# Tuning a nanobody against a PRC-barrel protein

The target is a PRC-barrel domain containing protein from Actinomycetes: MGYRERRVEMIARAAAPYLEPGEQIRTGFMTVTGSGIITVPAETIVVTDRAVLVVGRDGAQRLPRDVRFGKPSGIYHKFELDRTYKVHRQWFKEVVAADEALGASSTDDGPAAGPAAGEH

The starting binder is a 120-residue nanobody (VHH): QVQLQESGGGLVQPGGSLRLSCAASGSTISKLIMGWYRQDPGKGRELVALIFTSGSTDYAGSVKGRFTISRDNAKNTVYLEMSSLKPEDTAVYYCNAISVDDDGAFRMFWGQGTQVTVSS

The two are predicted to dock like this:
Amino acid sequence: MGYRERRVEMIARAAAPYLEPGEQIRTGFMTVTGSGIITVPAETIVVTDRAVLVVGRDGAQRLPRDVRFGKPSGIYHKFELDRTYKVHRQWFKEVVAADEALGASSTDDGPAAGPAAGEH
Amino acid sequence: QVQLQESGGGLVQPGGSLRLSCAASGSTISKLIMGWYRQDPGKGRELVALIFTSGSTDYAGSVKGRFTISRDNAKNTVYLEMSSLKPEDTAVYYCNAISVDDDGAFRMFWGQGTQVTVSS
Repeated sequence: MGYRERRVEMIARAAAPYLEPGEQIRTGFMTVTGSGIITVPAETIVVTDRAVLVVGRDGAQRLPRDVRFGKPSGIYHKFELDRTYKVHRQWFKEVVAADEALGASSTDDGPAAGPAAGEH
Repeated sequence: QVQLQESGGGLVQPGGSLRLSCAASGSTISKLIMGWYRQDPGKGRELVALIFTSGSTDYAGSVKGRFTISRDNAKNTVYLEMSSLKPEDTAVYYCNAISVDDDGAFRMFWGQGTQVTVSS
């Protein structure tokens, strides 16, 4: 199993128990906790068309899908949801994809890809 | 575009068995993460079982040991074998598929549901 397939399984496994009817996974990434050069995996962030799921050992917290995570740089990127989270650069593509999906998933930005989309 | 059709639901007595089927079209199930969810009236959907492209499986604690998810790639069909059924297993059961494209974008598809009723 390749690196991408393992990430897909991790994201899907984390999200699956908490999805609502019709909810669509967009992407996900793992946060870390710790200080200095020693960090350990913490939560899995799953970004859907409706929410940001913060999946930990004790369950998931569902947060609004209305904030951007910010353009990441360096080795770790910090962002704010209900609290401060930190993500290692190995996940920066997924962080960027989450912010891009926010722009694409907005109903106010124009028609989504679809055969029956309305005209405005 | 993946389409999913559930079948095999019905009325069964407590302690009985059923096999649900989910026939897929539009993609081969060997490339999909497949799952079963169920919904009680007035509640959100609950994950029942997942089968990953690797063949690895996950189950909700409430069904572990009683339910088995499997797939038949030749028939492009996923099954849920349910045994030792209890009244609390009564629900509409939905098939779900997750695909991930070459760019890492998730696509999720849901079936229409099939009713399972466990009653004396």

Residues are numbered sequentially along each chain, not by an antibody scheme. Every structure here is computed, as is every verdict on whether a mutation helps, harms or spares binding; nothing is measured.

## The site

The nanobody covers a target helix and the loop and strand that follow it. CDR2 meets the helix's charged residues: binder Phe52 lies against target Glu9 and Arg13, Ser54 hydrogen-bonds to that glutamate, and Asp58 forms a salt bridge with the arginine.

CDR3 covers a greasier surface. Its Phe106 rests among target Val8, Ile11, Ile25 and Thr27, and its Met108 against target Leu19, Gln24 and Ile25. The binder's Tyr37, Leu47 and Leu50 gather around target Ala16.

Each trial mutates the working design, the best sequence so far, which is initially the starting nanobody.

## Trial 1: F52Y + S54L + R107L

F52Y + S54L + R107L is expected to weaken binding greatly. No reliable pose emerges, so we can reason only from the old contacts. Leucine cannot keep the hydrogen bond from binder Ser54 to target Glu9, one plausible cost among these mutations.

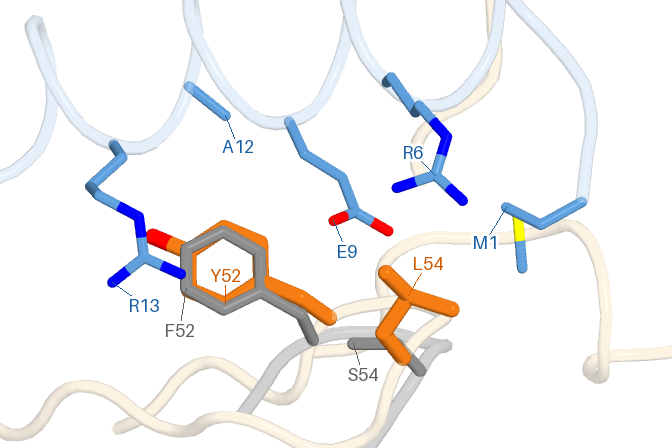
F52Y + S54L, with old side chains in gray, new ones in orange, and target residues including Glu9 and Arg13 in blue. Throughout, dashed lines are the polar contacts of just the one model drawn; the text counts only contacts that most of the models share.

## Trial 2: I33F + F52W + S56L + F106E

Carrying I33F + F52W + S56L + F106E, the binder is predicted to be severely impaired in binding, and its placement is uncertain. F106E brings a charge to the hydrophobic patch of target Val8, Ile11 and Ile25. That is probably costly, though the other, enlarged side chains may also crowd the helix.

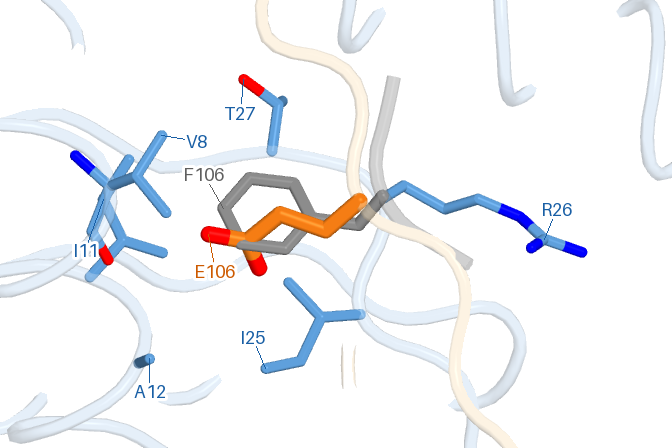
F106E overlaid on the earlier pose, among target Val8, Ile11, Ile25 and Thr27.

## Trial 3: S56Q + I98M + G104F + F106M

S56Q + I98M + G104F + F106M, compared with the working design, is predicted to reduce affinity. Binder Gln56, Met98 and Phe104 engage target Arg13, Ala12 and Arg4, respectively. However, binder Met106 lacks the old ring's contacts with target Ile11 and Thr27, a loss that may outweigh the gains.

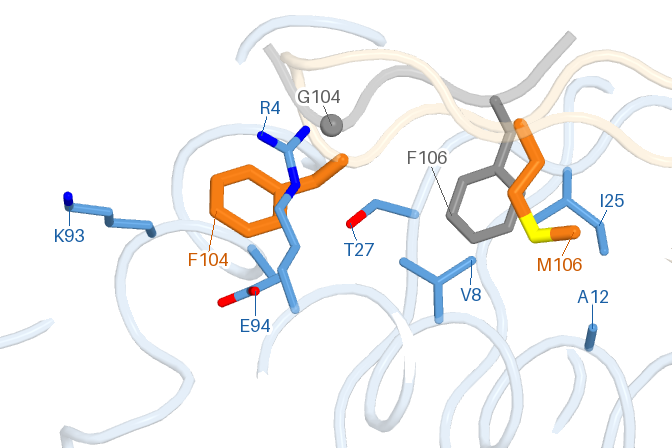
F106M + G104F near target Arg4, Val8, Ala12 and Ile25.

## Trial 4: D58L + S99R + V100L + M108D

The binder with D58L + S99R + V100L + M108D should bind far less avidly than the working design. It has no dependable pose, but two likely costs stand out. D58L removes the salt bridge to target Arg13, and M108D puts a carboxylate where methionine lay against target Leu19 and Ile25.

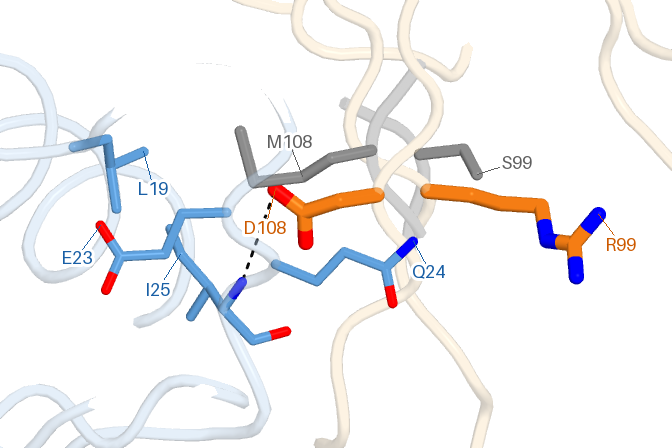
M108D + S99R with target Leu19, Gln24 and Ile25.

## Trial 5: S54L + F106V

S54L + F106V is expected to weaken binding. Binder Leu54 loses the hydrogen bond to target Glu9, and the short Val106 no longer covers target Val8 and Ile11. The nanobody shifts, gaining bonds to target Arg4, Arg26, Thr27 and Lys93 while giving up contacts at Ala16 and Pro17, apparently a poor exchange.

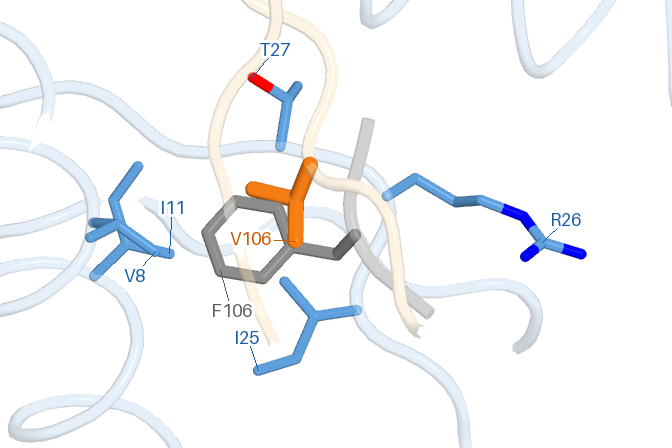
F106V with target Val8, Ile11, Ile25 and Arg26.

## Trial 6: D58G + I98V

With D58G + I98V, predicted binding is much poorer than the working design's, and no clear pose is found. Binder Ile98 only grazed the target, so suspicion falls on the glycine, which cannot pair with target Arg13 and may loosen the backbone.

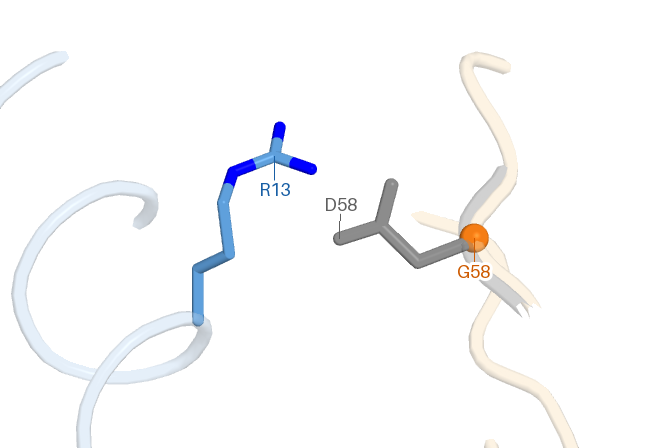
D58G overlaid on the earlier pose, beside target Arg13.

## Trial 7: F52H + T53E

F52H + T53E is predicted to reduce affinity sharply. Without a trustworthy pose, the explanation is tentative. Histidine offers a smaller, more polar ring than phenylalanine, and the new glutamate may be repelled by target Glu5 and Glu9.

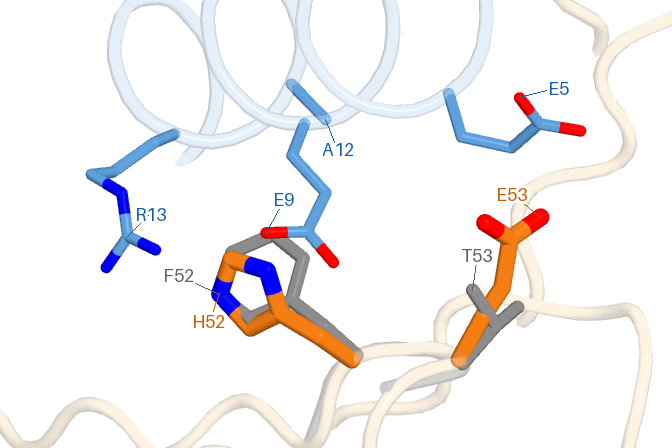
F52H + T53E overlaid on the earlier pose, near target Glu5, Glu9 and Arg13.

## Trial 8: F52Y + S54R + D102M

The binder with F52Y + S54R + D102M should bind less avidly than the working design. Its Tyr52 still lies against target Glu9 and Arg13, but its Arg54 trades the Glu9 hydrogen bond for a place near target Arg6, where the positive charges probably repel. The pose shifts, and binder Leu47 leaves target Ala16.

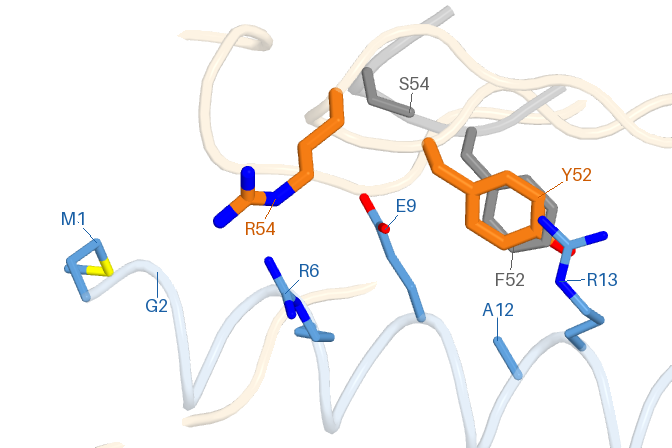
F52Y + S54R with target Arg6, Glu9 and Arg13.

## Trial 9: F52N + S54N + M108L

F52N + S54N + M108L is expected to weaken binding greatly, and the complex cannot be modelled with confidence. Losing the aromatic face against target Glu9 and Arg13 is a plausible cause, although the two milder substitutions cannot be cleared.

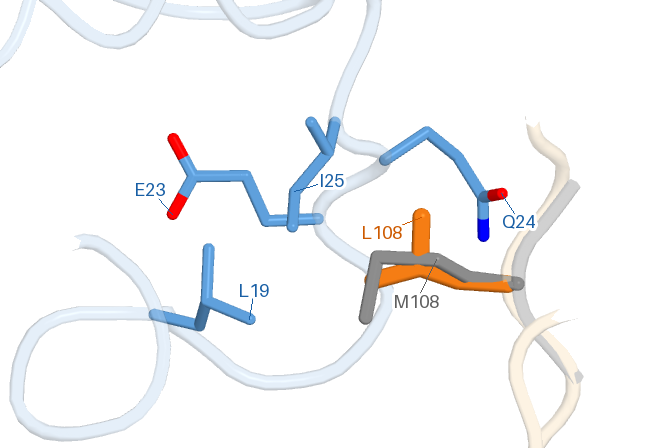
M108L overlaid on the earlier pose, beside target Leu19, Gln24 and Ile25.

## Trial 10: D58A + D102S

Carrying D58A + D102S, the binder is predicted to be impaired relative to the working design. Its Ala58 only brushes target Arg13, and the salt bridge is gone. A new backbone hydrogen bond from binder Ser102 to target Arg4 seems too little to compensate.

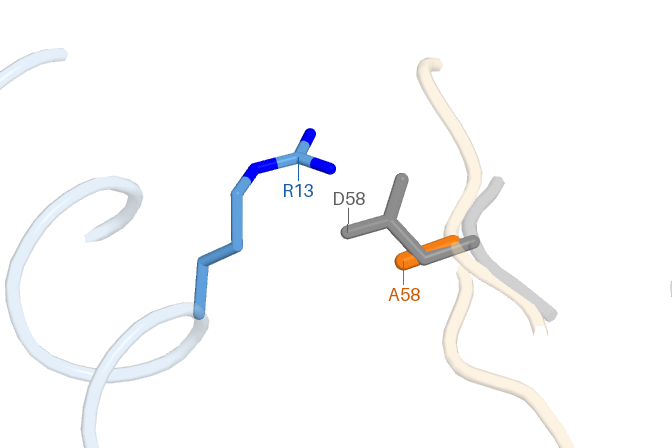
D58A beside target Arg13.

## Trial 11: A105L + M108Y

A105L + M108Y, compared with the working design, is predicted to enhance affinity greatly. Binder Leu105 reaches target Ala97, whereas the alanine had no lasting contact. Binder Tyr108 gives up target Leu19, stays against Gln24 and Ile25, and hydrogen-bonds to the latter's backbone. Tyrosine may suit this loop because it offers both a broad surface and a polar group.

The pose also shifts. Binder Arg45, Gly104 and Phe106 gain backbone hydrogen bonds to target Gly22, Thr27 and Arg26, respectively, while framework contacts with target Ala16 and Pro17 are lost. Neither mutation can take sole credit, and both enter the working design.

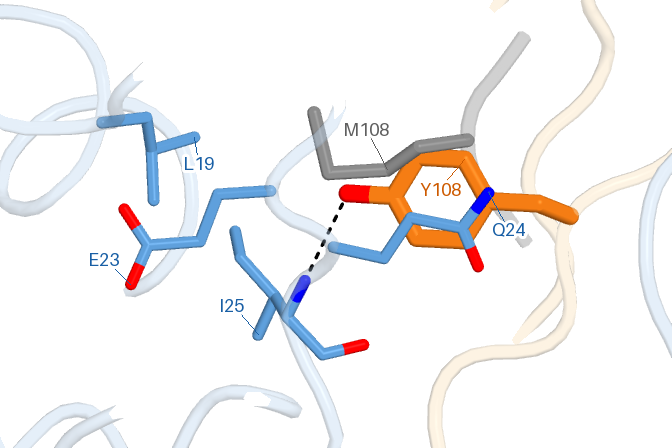
M108Y with target Leu19, Gln24 and Ile25.

## Trial 12: K31T + T53A + S99R

The binder with K31T + T53A + S99R should bind more avidly than the working design. Its Ala53 settles against target Glu5, its Thr31 grazes the same residue, and its unchanged Ile33 now meets target Val8. Smaller side chains may let the loops fit the helix more closely. Binder Arg99 has no stable contact, leaving its role unexplained. All three mutations are kept.

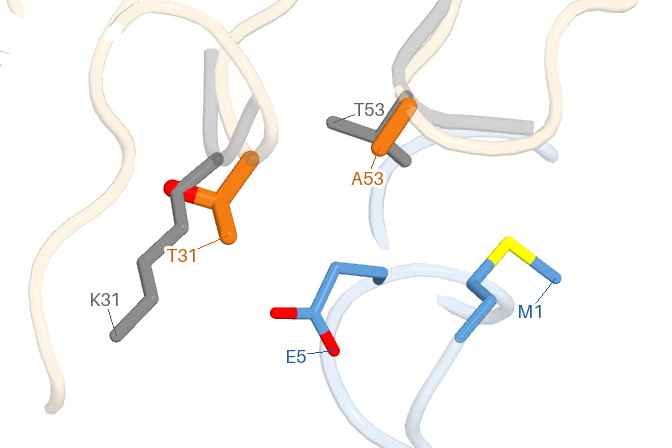
T53A + K31T near target Met1 and Glu5.

## Trial 13: D58L + V100L + D103Y

D58L + V100L + D103Y is expected to leave binding about as is. Binder Asp58 has only a slight contact with target Arg13 by now, which may explain why replacing it is tolerated here; the leucine leans on target Arg13 and Ala16. Binder Leu100 adds contact with target Arg4, but the pose shifts and binder Phe52 leaves target Ala12. The working design stays unchanged.

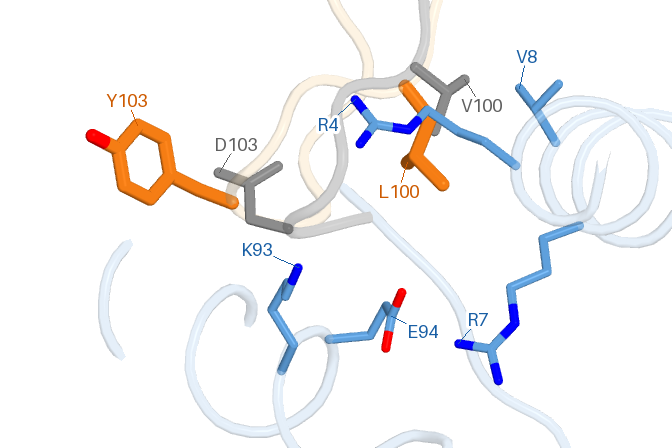
V100L + D103Y near target Arg4, Val8 and Lys93, with the old binder overlaid on the new pose.

## Trial 14: I33K + S54V + S56G + L105R

Carrying I33K + S54V + S56G + L105R, the binder is predicted to be severely impaired, with no reliable pose. In the working design, both serines hydrogen-bond to target Glu9, and binder Ser56 also bonds to target Arg13. These mutations remove both hydroxyls and put charges at hydrophobic contacts with target Val8 and Ala97. Any of this could contribute.

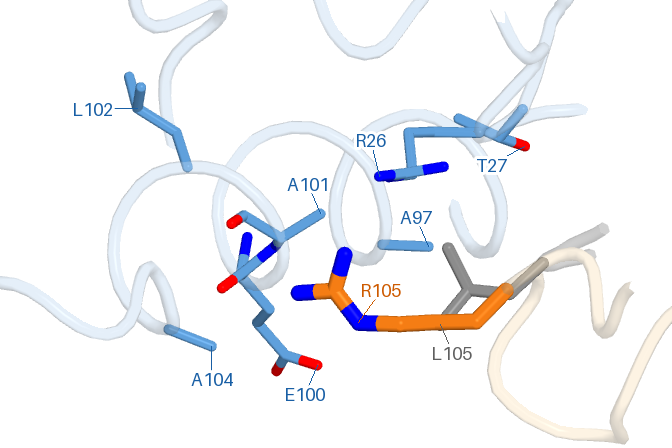
L105R overlaid on the earlier pose, near target Arg26, Ala97 and Ala101.

## Trial 15: S56D + L105E

S56D + L105E is predicted to reduce affinity sharply. Binder Asp56 gains a salt bridge with target Arg13 but sits near the like-charged Glu9. Serine, able to donate and accept hydrogen bonds, could serve both. Binder Glu105 loses the contact with target Ala97, and neighboring CDR2 contacts with the helix disappear, so both mutations may hurt.

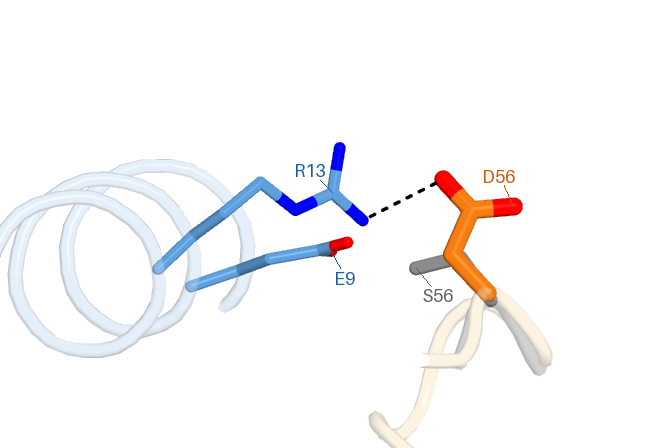
S56D with target Glu9 and Arg13.

## Trial 16: L32Y + I33A + V100L + D103Y

The binder with L32Y + I33A + V100L + D103Y should bind more avidly than the working design. Its Leu100 rests on target Arg4, whereas the valine met Val8, and its Ala33 now only skims that valine on the target. Binder Thr31 and Leu47 gain contacts with target Glu5 and Ala16, respectively.

Neither new tyrosine makes a firm contact. Since V100L + D103Y brought no gain alongside D58L, a subtle reseating of CDR1 may matter, but the contacts do not settle this. All four mutations are kept.

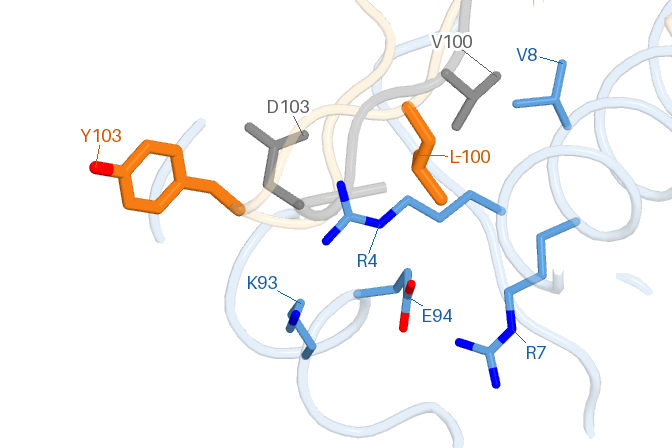
V100L + D103Y with target Arg4, Val8 and Lys93.

## Trial 17: L100F + G104K + R107K

L100F + G104K + R107K is expected to weaken binding greatly, and no convincing pose results. In the working design, the backbone of Gly104 hydrogen-bonds to target Thr27. Lysine may disturb that geometry or be repelled by target Lys93, while phenylalanine may fit poorly beside target Arg4.

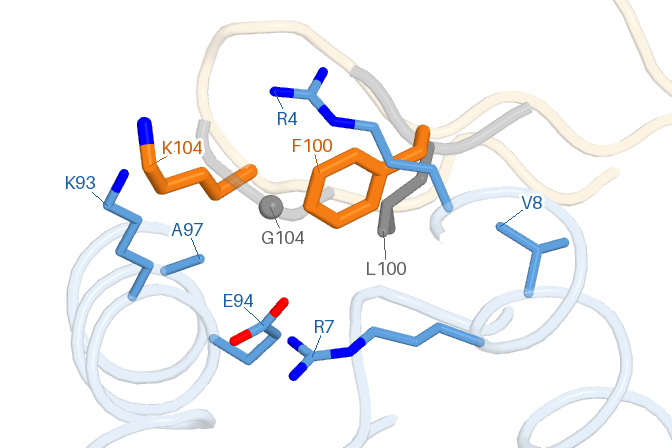
L100F + G104K near target Arg4, Arg7 and Lys93.

## Trial 18: R99V + L100W + G104Q + Y108S

With R99V + L100W + G104Q + Y108S, predicted binding falls far below the working design's. Binder Trp100 spreads over target Arg4 and Arg7, but binder Gln104 loses the bond to target Thr27. Binder Ser108 bonds to the target backbone yet lacks the ring's contact with Gln24. The pose shifts, restoring some original framework contacts while breaking bonds to target Gly22 and Glu9. These losses probably dominate, and the mutations are dropped.

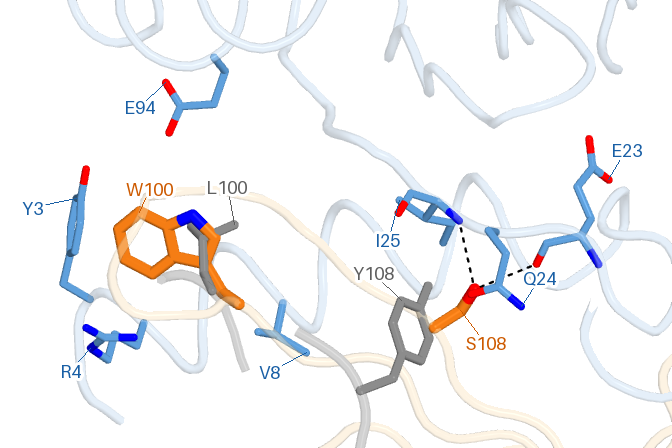
L100W + Y108S with target Arg4, Glu23, Gln24 and Ile25.

## The final design

The best design overall comes from trial 16 and carries K31T + L32Y + I33A + T53A + S99R + V100L + D103Y + A105L + M108Y. It is predicted to bind far better than the starting nanobody, with a confidently modelled interface.

Its sequence is: QVQLQESGGGLVQPGGSLRLSCAASGSTISTYAMGWYRQDPGKGRELVALIFASGSTDYAGSVKGRFTISRDNAKNTVYLEMSSLKPEDTAVYYCNAIRLDDYGLFRYFWGQGTQVTVSS

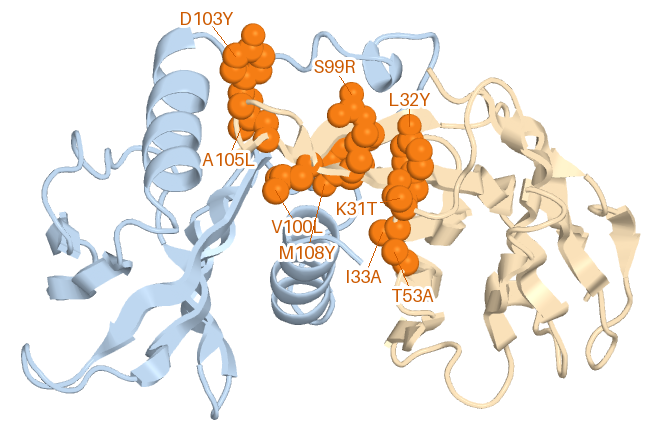
The whole final complex, with the target pale blue, the binder pale orange and side chains that differ from the start as orange spheres.

## What this target wants from a binder

Because mutations always come in groups here, preferences at single positions are inferences. Along the target helix, the predictions favor keeping binder Phe52 against Glu9, Ala12 and Arg13, with small neighbors: alanine at 53 and hydrogen-bonding serines at 54 and 56. Binder Asp58 pairs with target Arg13 in the final model, though leucine is tolerated in one later combination.

In CDR3, they favor Phe106 in the patch of target Val8, Ile11 and Ile25, Tyr108 along the target loop, Leu105 against target Arg26 and Ala97, and Gly104 bonding through its backbone to target Thr27. Binder Leu100 and Asp102 meet target Arg4 with nonpolar contact and a salt bridge, respectively.

The predictions disfavor charges at hydrophobic binder positions 105, 106 and 108, side chains added at 104, and like charges beside target Arg6 or Glu9. Extra contacts elsewhere generally do not make up for losing the central aromatic packing and the serines' hydrogen bonds.